# Side-chain preferences of a minibinder against an SMI1/KNR4 family protein

A tyrosine set in a loop rich in glutamate and aspartate is the landmark of the site considered here, on an SMI1/KNR4 family protein from Pseudomonadota. The site also includes a proline- and glycine-containing turn and a methionine just beyond a helix. All structures and binding outcomes below come from computed models of the complex, and none is measured.

Target sequence: MIIQNSHDPITSDDLKIVERKIGFELPTEYKSFLLVNNGGRPILDGVRHNDEHFDFVGYFYAVLDESKHDDLVRQVTEHVGMIPQEYLPFAASPGGDAFCISLKEHEYGYIYYWDHEEANYDGEPWEYNMTLLAKSLNEFLSNLCVGE

Starting binder sequence: SEEIERLREDLIEILEDLRDIAAGYGSPLAGRVQEFIEEVARAPSEDLIEVTKRIIEEAEERGRANPELYHPFKYARNELRIVVFRLRKVVAAQ

Computed backbone of the complex, before any changes:
Amino acid sequence: MIIQNSHDPITSDDLKIVERKIGFELPTEYKSFLLVNNGGRPILDGVRHNDEHFDFVGYFYAVLDESKHDDLVRQVTEHVGMIPQEYLPFAASPGGDAFCISLKEHEYGYIYYWDHEEANYDGEPWEYNMTLLAKSLNEFLSNLCVGE
Amino acid sequence: SEEIERLREDLIEILEDLRDIAAGYGSPLAGRVQEFIEEVARAPSEDLIEVTKRIIEEAEERGRANPELYHPFKYARNELRIVVFRLRKVVAAQ
């Protein structure tokens, strides 16, 4: 998989700082991805669901500083209370929807899509605007294709 | 309050970015987005949430009607919803 416009490489120590700021450990598969690709945009950006085009990956969040729009800590913090608990956003679509990693024990590492148009902004976040896309980050990434 | 006024500035910045994108496409929607900016700027603090929610609804209609601007408008709606969510938290804390 080829990713364009990744930011400067980070270290495991940078990831420990991120984990301290967000208050939980990042999934190991996601940390491995970030150590190789600090954000950026995939050349194969097409996301499929049920063998049909579903959306695009616009960009992956990066470990930067909170002044930057694509900063991981900033994006996690900004979505608190809007995305259901135990989902970690890690990328955005061009339209501002989010791709998330489940932190739930029974589906840890599963990849979901959060549709911001169907979110609950007047109460506790609900889950019916979440769509399961893959059972691991590596599966999700390997399934990216030419977008339609 | 000072926090509400900071959030108003955030709304305006989002709309200014959308206006500039629409202008780059040569779209007359740039003028309509400028009107949104002015509505947000002049709205009393107590009306800001309601004004912004109406702008979000119109931005949905306009984005659907103008396919070349669909994603920019959808993205702006997401950003505006984040700020509205924060506005509700600030108002609820008073």
């Amino acid at each position: 998989m080829i990713i364009q416009n990744s930011h400067d490489p980070i270290t495991s120590d940078d990831l420990k700082i991120v984990e301290r700021k967000i208050g939980f450990e990042l999934p190991t598969e996601y940390k491995s991805f970030l150590l190789v690709n600090n954000g950026g945009r995939p050349i194969l950006d097409g996301v499929r669901h049920n063998d049909e085009h579903f959306d695009f990956v616009g960009y992956f969040y990066a470990v930067l500083d909170e002044s930057k729009h694509d900063d991981l800590v900033r994006q996690v913090t900004e979505h608190v209370g809007m995305i259901p608990q135990e989902y970690l956003p890690f990328a955005a679509s061009p339209g501002g929807d989010a791709f998330c990693i489940s932190l739930k024990e029974h589906e840890y590492g599963y990849i979901y899509y959060w549709d911001h148009e169907e979110a609950n902004y007047d109460g506790e976040p609900w889950e019916y605007n979440m769509t399961l896309l893959a059972k691991s980050l590596n599966e999700f990434l390997s399934n990216l294709c030419v977008g339609e | 309050s000072e926090e509400i006024e900071r959030l108003r500035e955030d709304l305006i910045e989002i709309l200014e970015d959308l206006r500039d994108i629409a202008a780059g496409y040569g779209s007359p929607l740039a003028g309509r987005v400028q009107e949104f900016i002015e509505e947000v700027a002049r709205a009393p603090s107590e009306d800001l949430i309601e004004v912004t929610k109406r702008i979000i609804e119109e931005a949905e209609e306009r984005g659907r009607a103008n396919p070349e601007l669909y994603h920019p408008f959808k993205y702006a709606r997401n950003e505006l919803r984040i700020v509205v969510f924060r506005l509700r938290k600030v108002v609820a804390a008073q």

The 94-residue binder meets the target mainly through helix 4, with helix 3 alongside the acidic loop. Each design is made from, and compared with, the best so far, called the incumbent.

## The two ends of the helix 4 contact surface

Arg86Lys is favored by the calculation and becomes the incumbent. The arginine, late in binder helix 4, only rests against target Glu78, whereas lysine forms a salt bridge with it, possibly because the shorter side chain places its charge better. Binder His71 also gains contact with target Gly95.

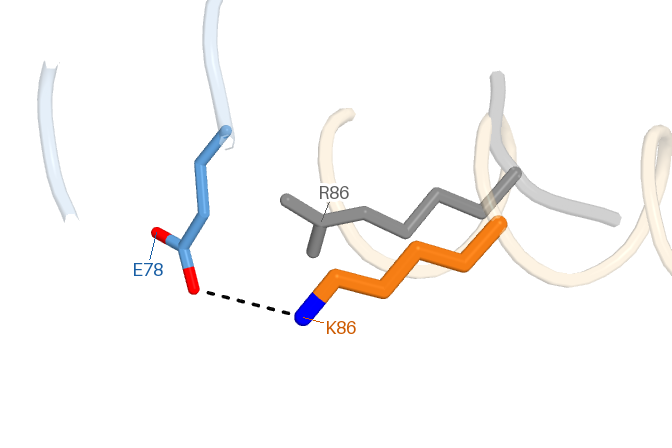
Arg86Lys beside target Glu78, with the old side chain gray, the new one orange and the target blue. Dashes in these pictures mark polar contacts in a single prediction; some don't hold up in repeat predictions, and the text doesn't count them.

His71Leu underperforms severely in silico. Histidine, at the other end of the contact surface, lies against target Pro94 and Gly95, and with leucine the binder cannot be placed reliably. A flat, polar ring may suit this turn better than a branched aliphatic group.

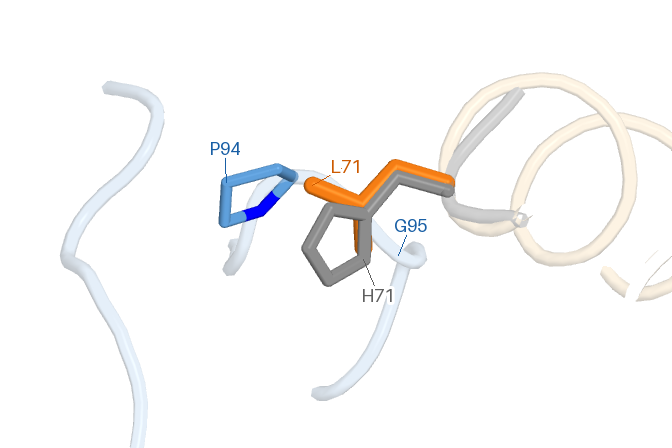
His71Leu laid onto the incumbent's pose, with target Pro94 and Gly95.

## The acidic loop and its surroundings

With Arg88His, predicted affinity decreases sharply. Binder Arg88, on helix 4, hydrogen-bonds to the backbone of target Tyr121 and forms a salt bridge with Asp122. The variant yields no dependable complex, plausibly because histidine is shorter and mostly neutral.

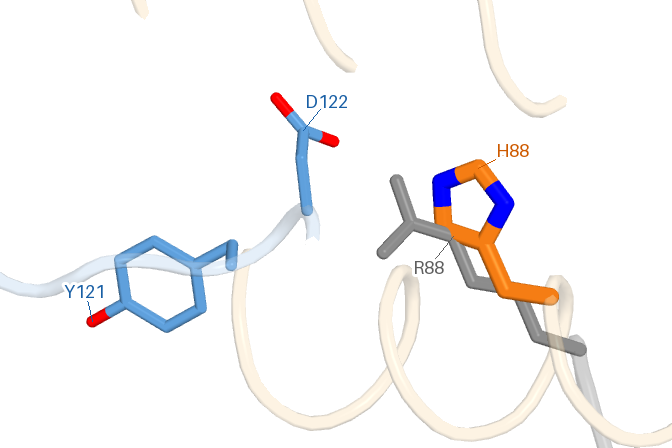
Arg88His with target Tyr121 and Asp122.

Arg88Met is far inferior by the score, and its binding mode is likewise uncertain. Methionine is long and flexible but can replace neither the hydrogen bond nor the salt bridge, which suggests that length alone is insufficient.

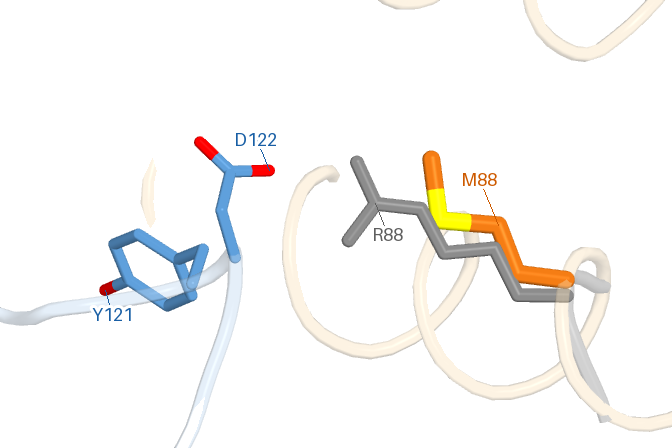
Arg88Met superimposed on the incumbent's pose, with target Tyr121 and Asp122.

The calculation strongly disfavors Lys74Leu. This helix 4 lysine runs along target Gly95, His116 and Glu117, pairs with Asp97, and hydrogen-bonds through its backbone to His116. The leucine model is too uncertain to interpret, but loss of the charge pairing with Asp97 is a likely cause.

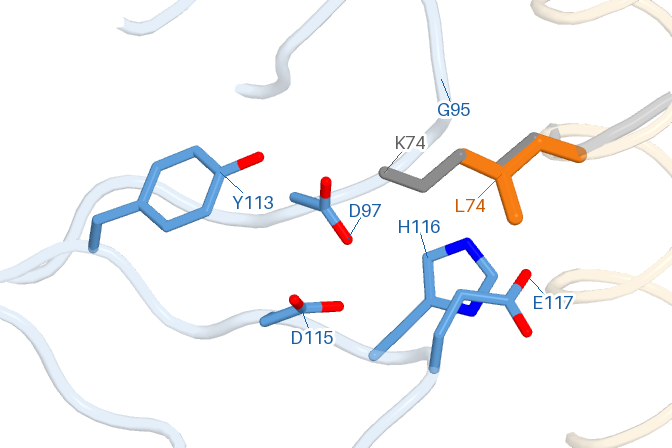
Lys74Leu laid onto the incumbent's pose, among target Gly95, Asp97, His116 and Glu117.

Glu60Lys greatly increases predicted affinity and joins Arg86Lys in the incumbent. The glutamate on binder helix 3 puts a negative charge near target Glu117. Lysine only grazes that residue, which gains a salt bridge from binder Arg64 and loses one from binder Arg81. The benefit probably reflects a better charge match with the loop more than direct contact.

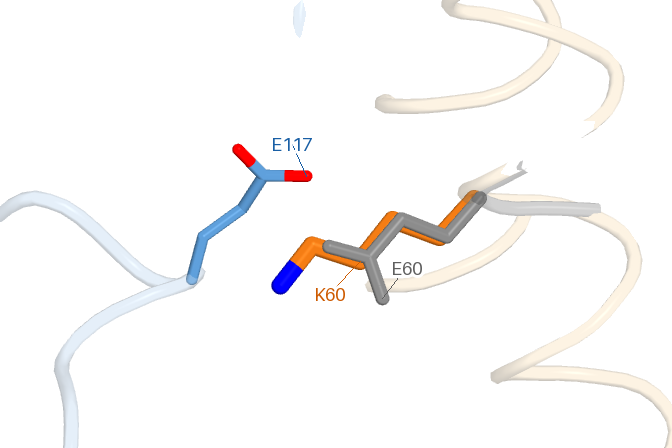
Glu60Lys opposite target Glu117.

Ile82Arg underperforms the new incumbent by a wide margin in silico. Isoleucine on helix 4 sits against target Glu78 and Met82. Arginine keeps the Met82 contact, forms a salt bridge with Glu78 and hydrogen-bonds to target Gln75 and His79, while binder Asn78 and Arg81 also gain polar contacts. However, binder Arg64 loses its salt bridge and binder Glu79 loses its hold on target His69. Accommodating a long, charged side chain here may cost more than the new bonds return.

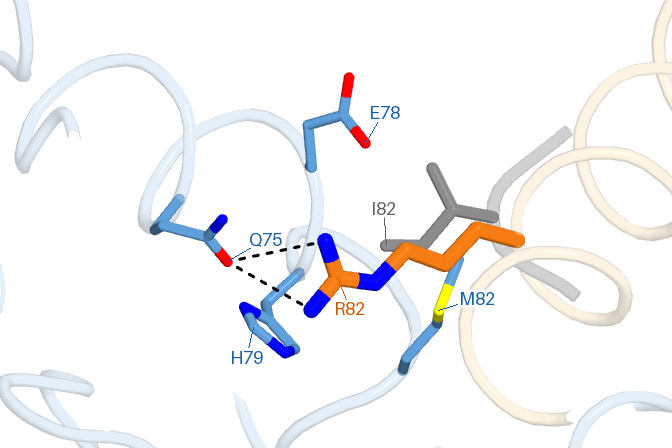
Ile82Arg with target Gln75, Glu78, His79 and Met82.

Arg81Glu is heavily disfavored by the calculation. Either side chain at this helix 4 position lies against target Tyr121, and binder Lys74 and Asn78 even gain polar contacts, so the contacts do not explain the result. Repulsion from the acidic loop around Tyr121 is a reasonable inference.

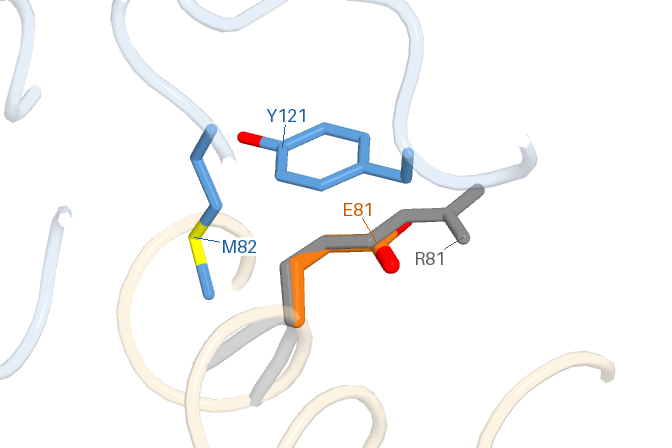
Arg81Glu with target Met82 and Tyr121.

For Arg88Asp, predicted affinity falls steeply, and no reliable arrangement of the complex emerges. Aspartate cannot reproduce arginine's bonds to target Tyr121 and Asp122, and it would bring like charge toward the latter. All three replacements are consistent with a need for a long, cationic hydrogen-bond donor.

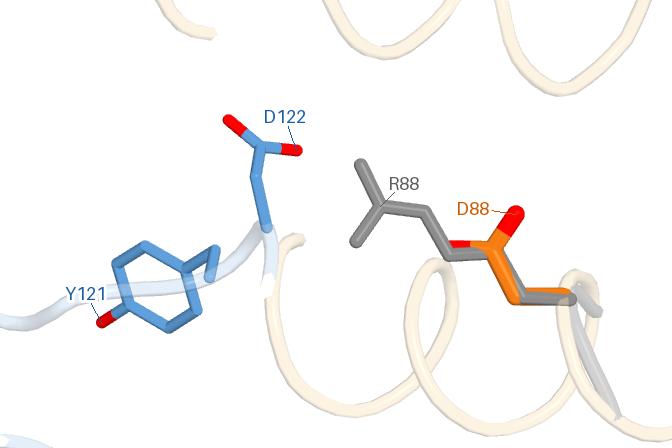
Arg88Asp overlaid on the incumbent's pose, with target Tyr121 and Asp122.

Arg77Asn is superior by the score and is carried forward. The helix 4 arginine forms a salt bridge with target Glu117, whereas asparagine merely brushes target His116. Elsewhere, binder Lys53 now pairs with target Asp122, binder Lys60 settles against Glu117, and binder Asn78 hydrogen-bonds to target His79. With binder Arg64 already serving Glu117, Arg77 may be dispensable, and a smaller residue may let its neighbors seat better.

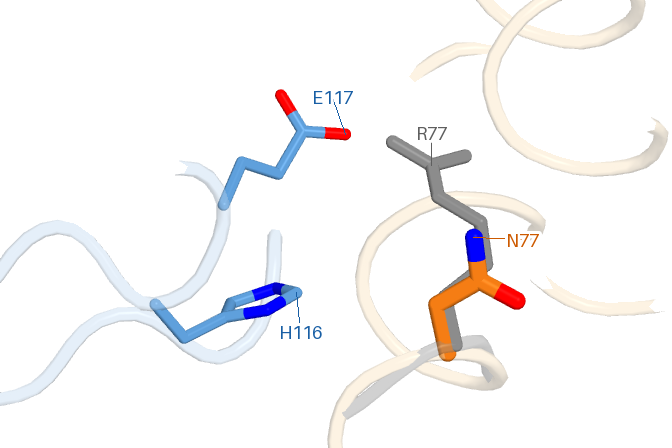
Arg77Asn with target His116 and Glu117.

## The surface around target Met82

Phe85Trp underperforms in silico. The helix 4 phenylalanine spans target Gly81, Met82 and Tyr121. Tryptophan adds a hydrogen bond to the backbone of target Val80 but retains only Gly81 of those partners, and binder Lys86 loses its packing against target Glu78. The larger ring seems to fit less well between the methionine and the tyrosine.

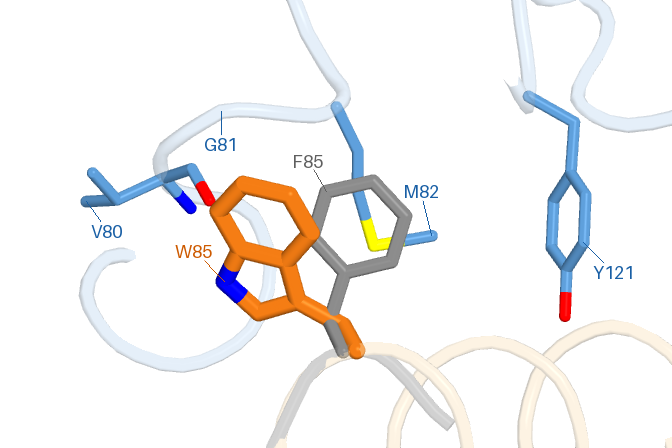
Phe85Trp with target Val80, Gly81, Met82 and Tyr121.

Predicted affinity decreases with Arg81Tyr. Tyrosine preserves arginine's contact with target Tyr121, but the hydrogen bond from binder Asn78 to target His79 disappears. Taken with the larger penalty for glutamate, this suggests that position 81 benefits from positive charge as well as packing.

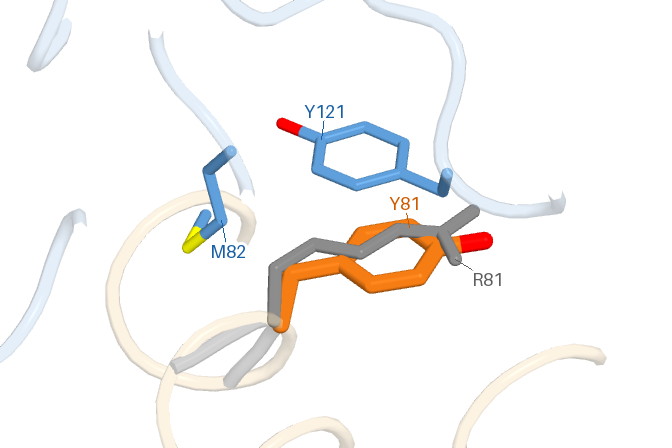
Arg81Tyr with target Met82 and Tyr121.

Ile82Arg, now in the background containing Asn77, is again far inferior by the score. Arginine keeps isoleucine's packing and makes the same polar contacts as before, and binder Asn78 gains a bond to the backbone of target Gly96. This time binder Tyr75 loses its hydrogen bonds to target Tyr59 and Gly95 and its contact with Gly96. In both backgrounds, local gains appear to come at the expense of the fit elsewhere.

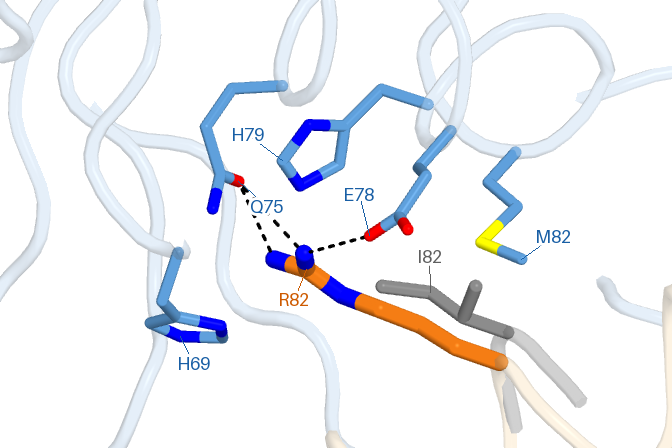
Ile82Arg with target His69, Gln75, Glu78, His79 and Met82.

The calculation disfavors Asn78Thr. Both residues, in the middle of the helix 4 contact surface, sit against target Gly96 and His116, but only asparagine hydrogen-bonds to target His79. Binder Lys86 also loses packing against target Glu78. Threonine's hydroxyl probably lacks the reach of the amide.

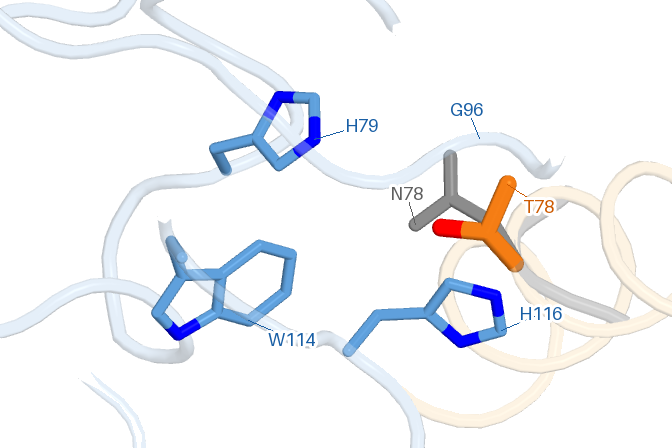
Asn78Thr with target His79, Gly96, Trp114 and His116.

## The target's flanking glutamates

Lys60Tyr brings a large decrease in predicted affinity. Tyrosine contacts target Glu117 as lysine does, while binder Phe85 parts from target Tyr121. Because lysine is preferred to both glutamate and tyrosine, positive charge itself appears useful here, although the ring's bulk may also interfere.

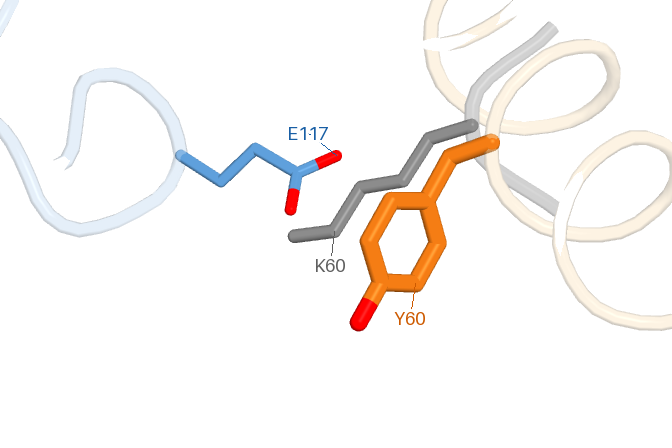
Lys60Tyr opposite target Glu117.

Lys86Tyr markedly underperforms in silico. The lysine's packing and salt bridge with target Glu78 give way to a hydrogen bond to that residue's backbone and contact with target Met82. Binder Asn78 switches its hydrogen bond from target His79 to the Gly96 backbone, and binder Arg81 gains one to target His116. Of the three residues compared at position 86, only lysine forms the salt bridge, which likely accounts for its advantage.

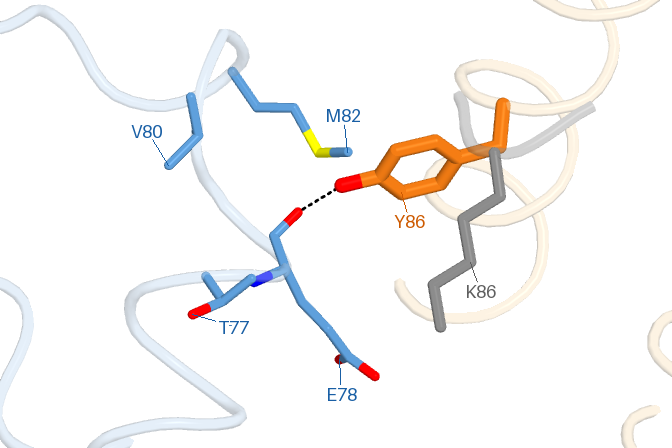
Lys86Tyr with target Thr77, Glu78, Val80 and Met82.

## The interface as a whole

The best design overall is Glu60Lys/Arg77Asn/Arg86Lys. It is far superior to the start by the score, and its interface is predicted with confidence.

Final binder sequence: SEEIERLREDLIEILEDLRDIAAGYGSPLAGRVQEFIEEVARAPSEDLIEVTKRIIEEAKERGRANPELYHPFKYANNELRIVVFKLRKVVAAQ

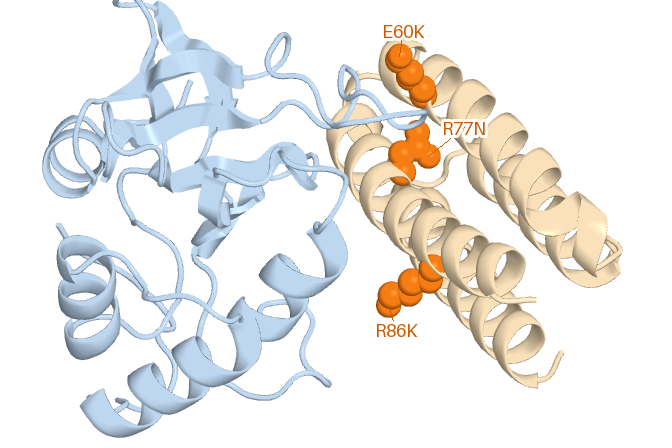
The final complex, with the target pale blue, the binder pale orange and the Glu60Lys/Arg77Asn/Arg86Lys side chains as orange spheres.

The predictions favor a binder that surrounds a closely fitted center with positive charge. On helix 4, Lys74 pairs with target Asp97, Lys86 pairs with target Glu78, and Arg81 and Arg88 engage target Tyr121. Arg88 keeps its bond to that residue's backbone in the final model, although the salt bridge to target Asp122 now comes from binder Lys53. Also on helix 3, Lys60 and Arg64 face target Glu117.

Between these charges, the models prefer binder Ile82 and Phe85 against target Met82, His71 against target Pro94, and the Asn78 amide within reach of target His79. Binder Tyr75 contacts the target's glycine turn but is never varied, and position 77 does better with asparagine than with arginine.

The calculations argue against acidic side chains near the acidic loop, neutral replacements at binder positions 60, 74, 81, 86 and 88, arginine at 82 and a larger ring at 85. Added hydrogen bonds are a poor guide to predicted affinity when they come with mismatched charge or lost contacts elsewhere.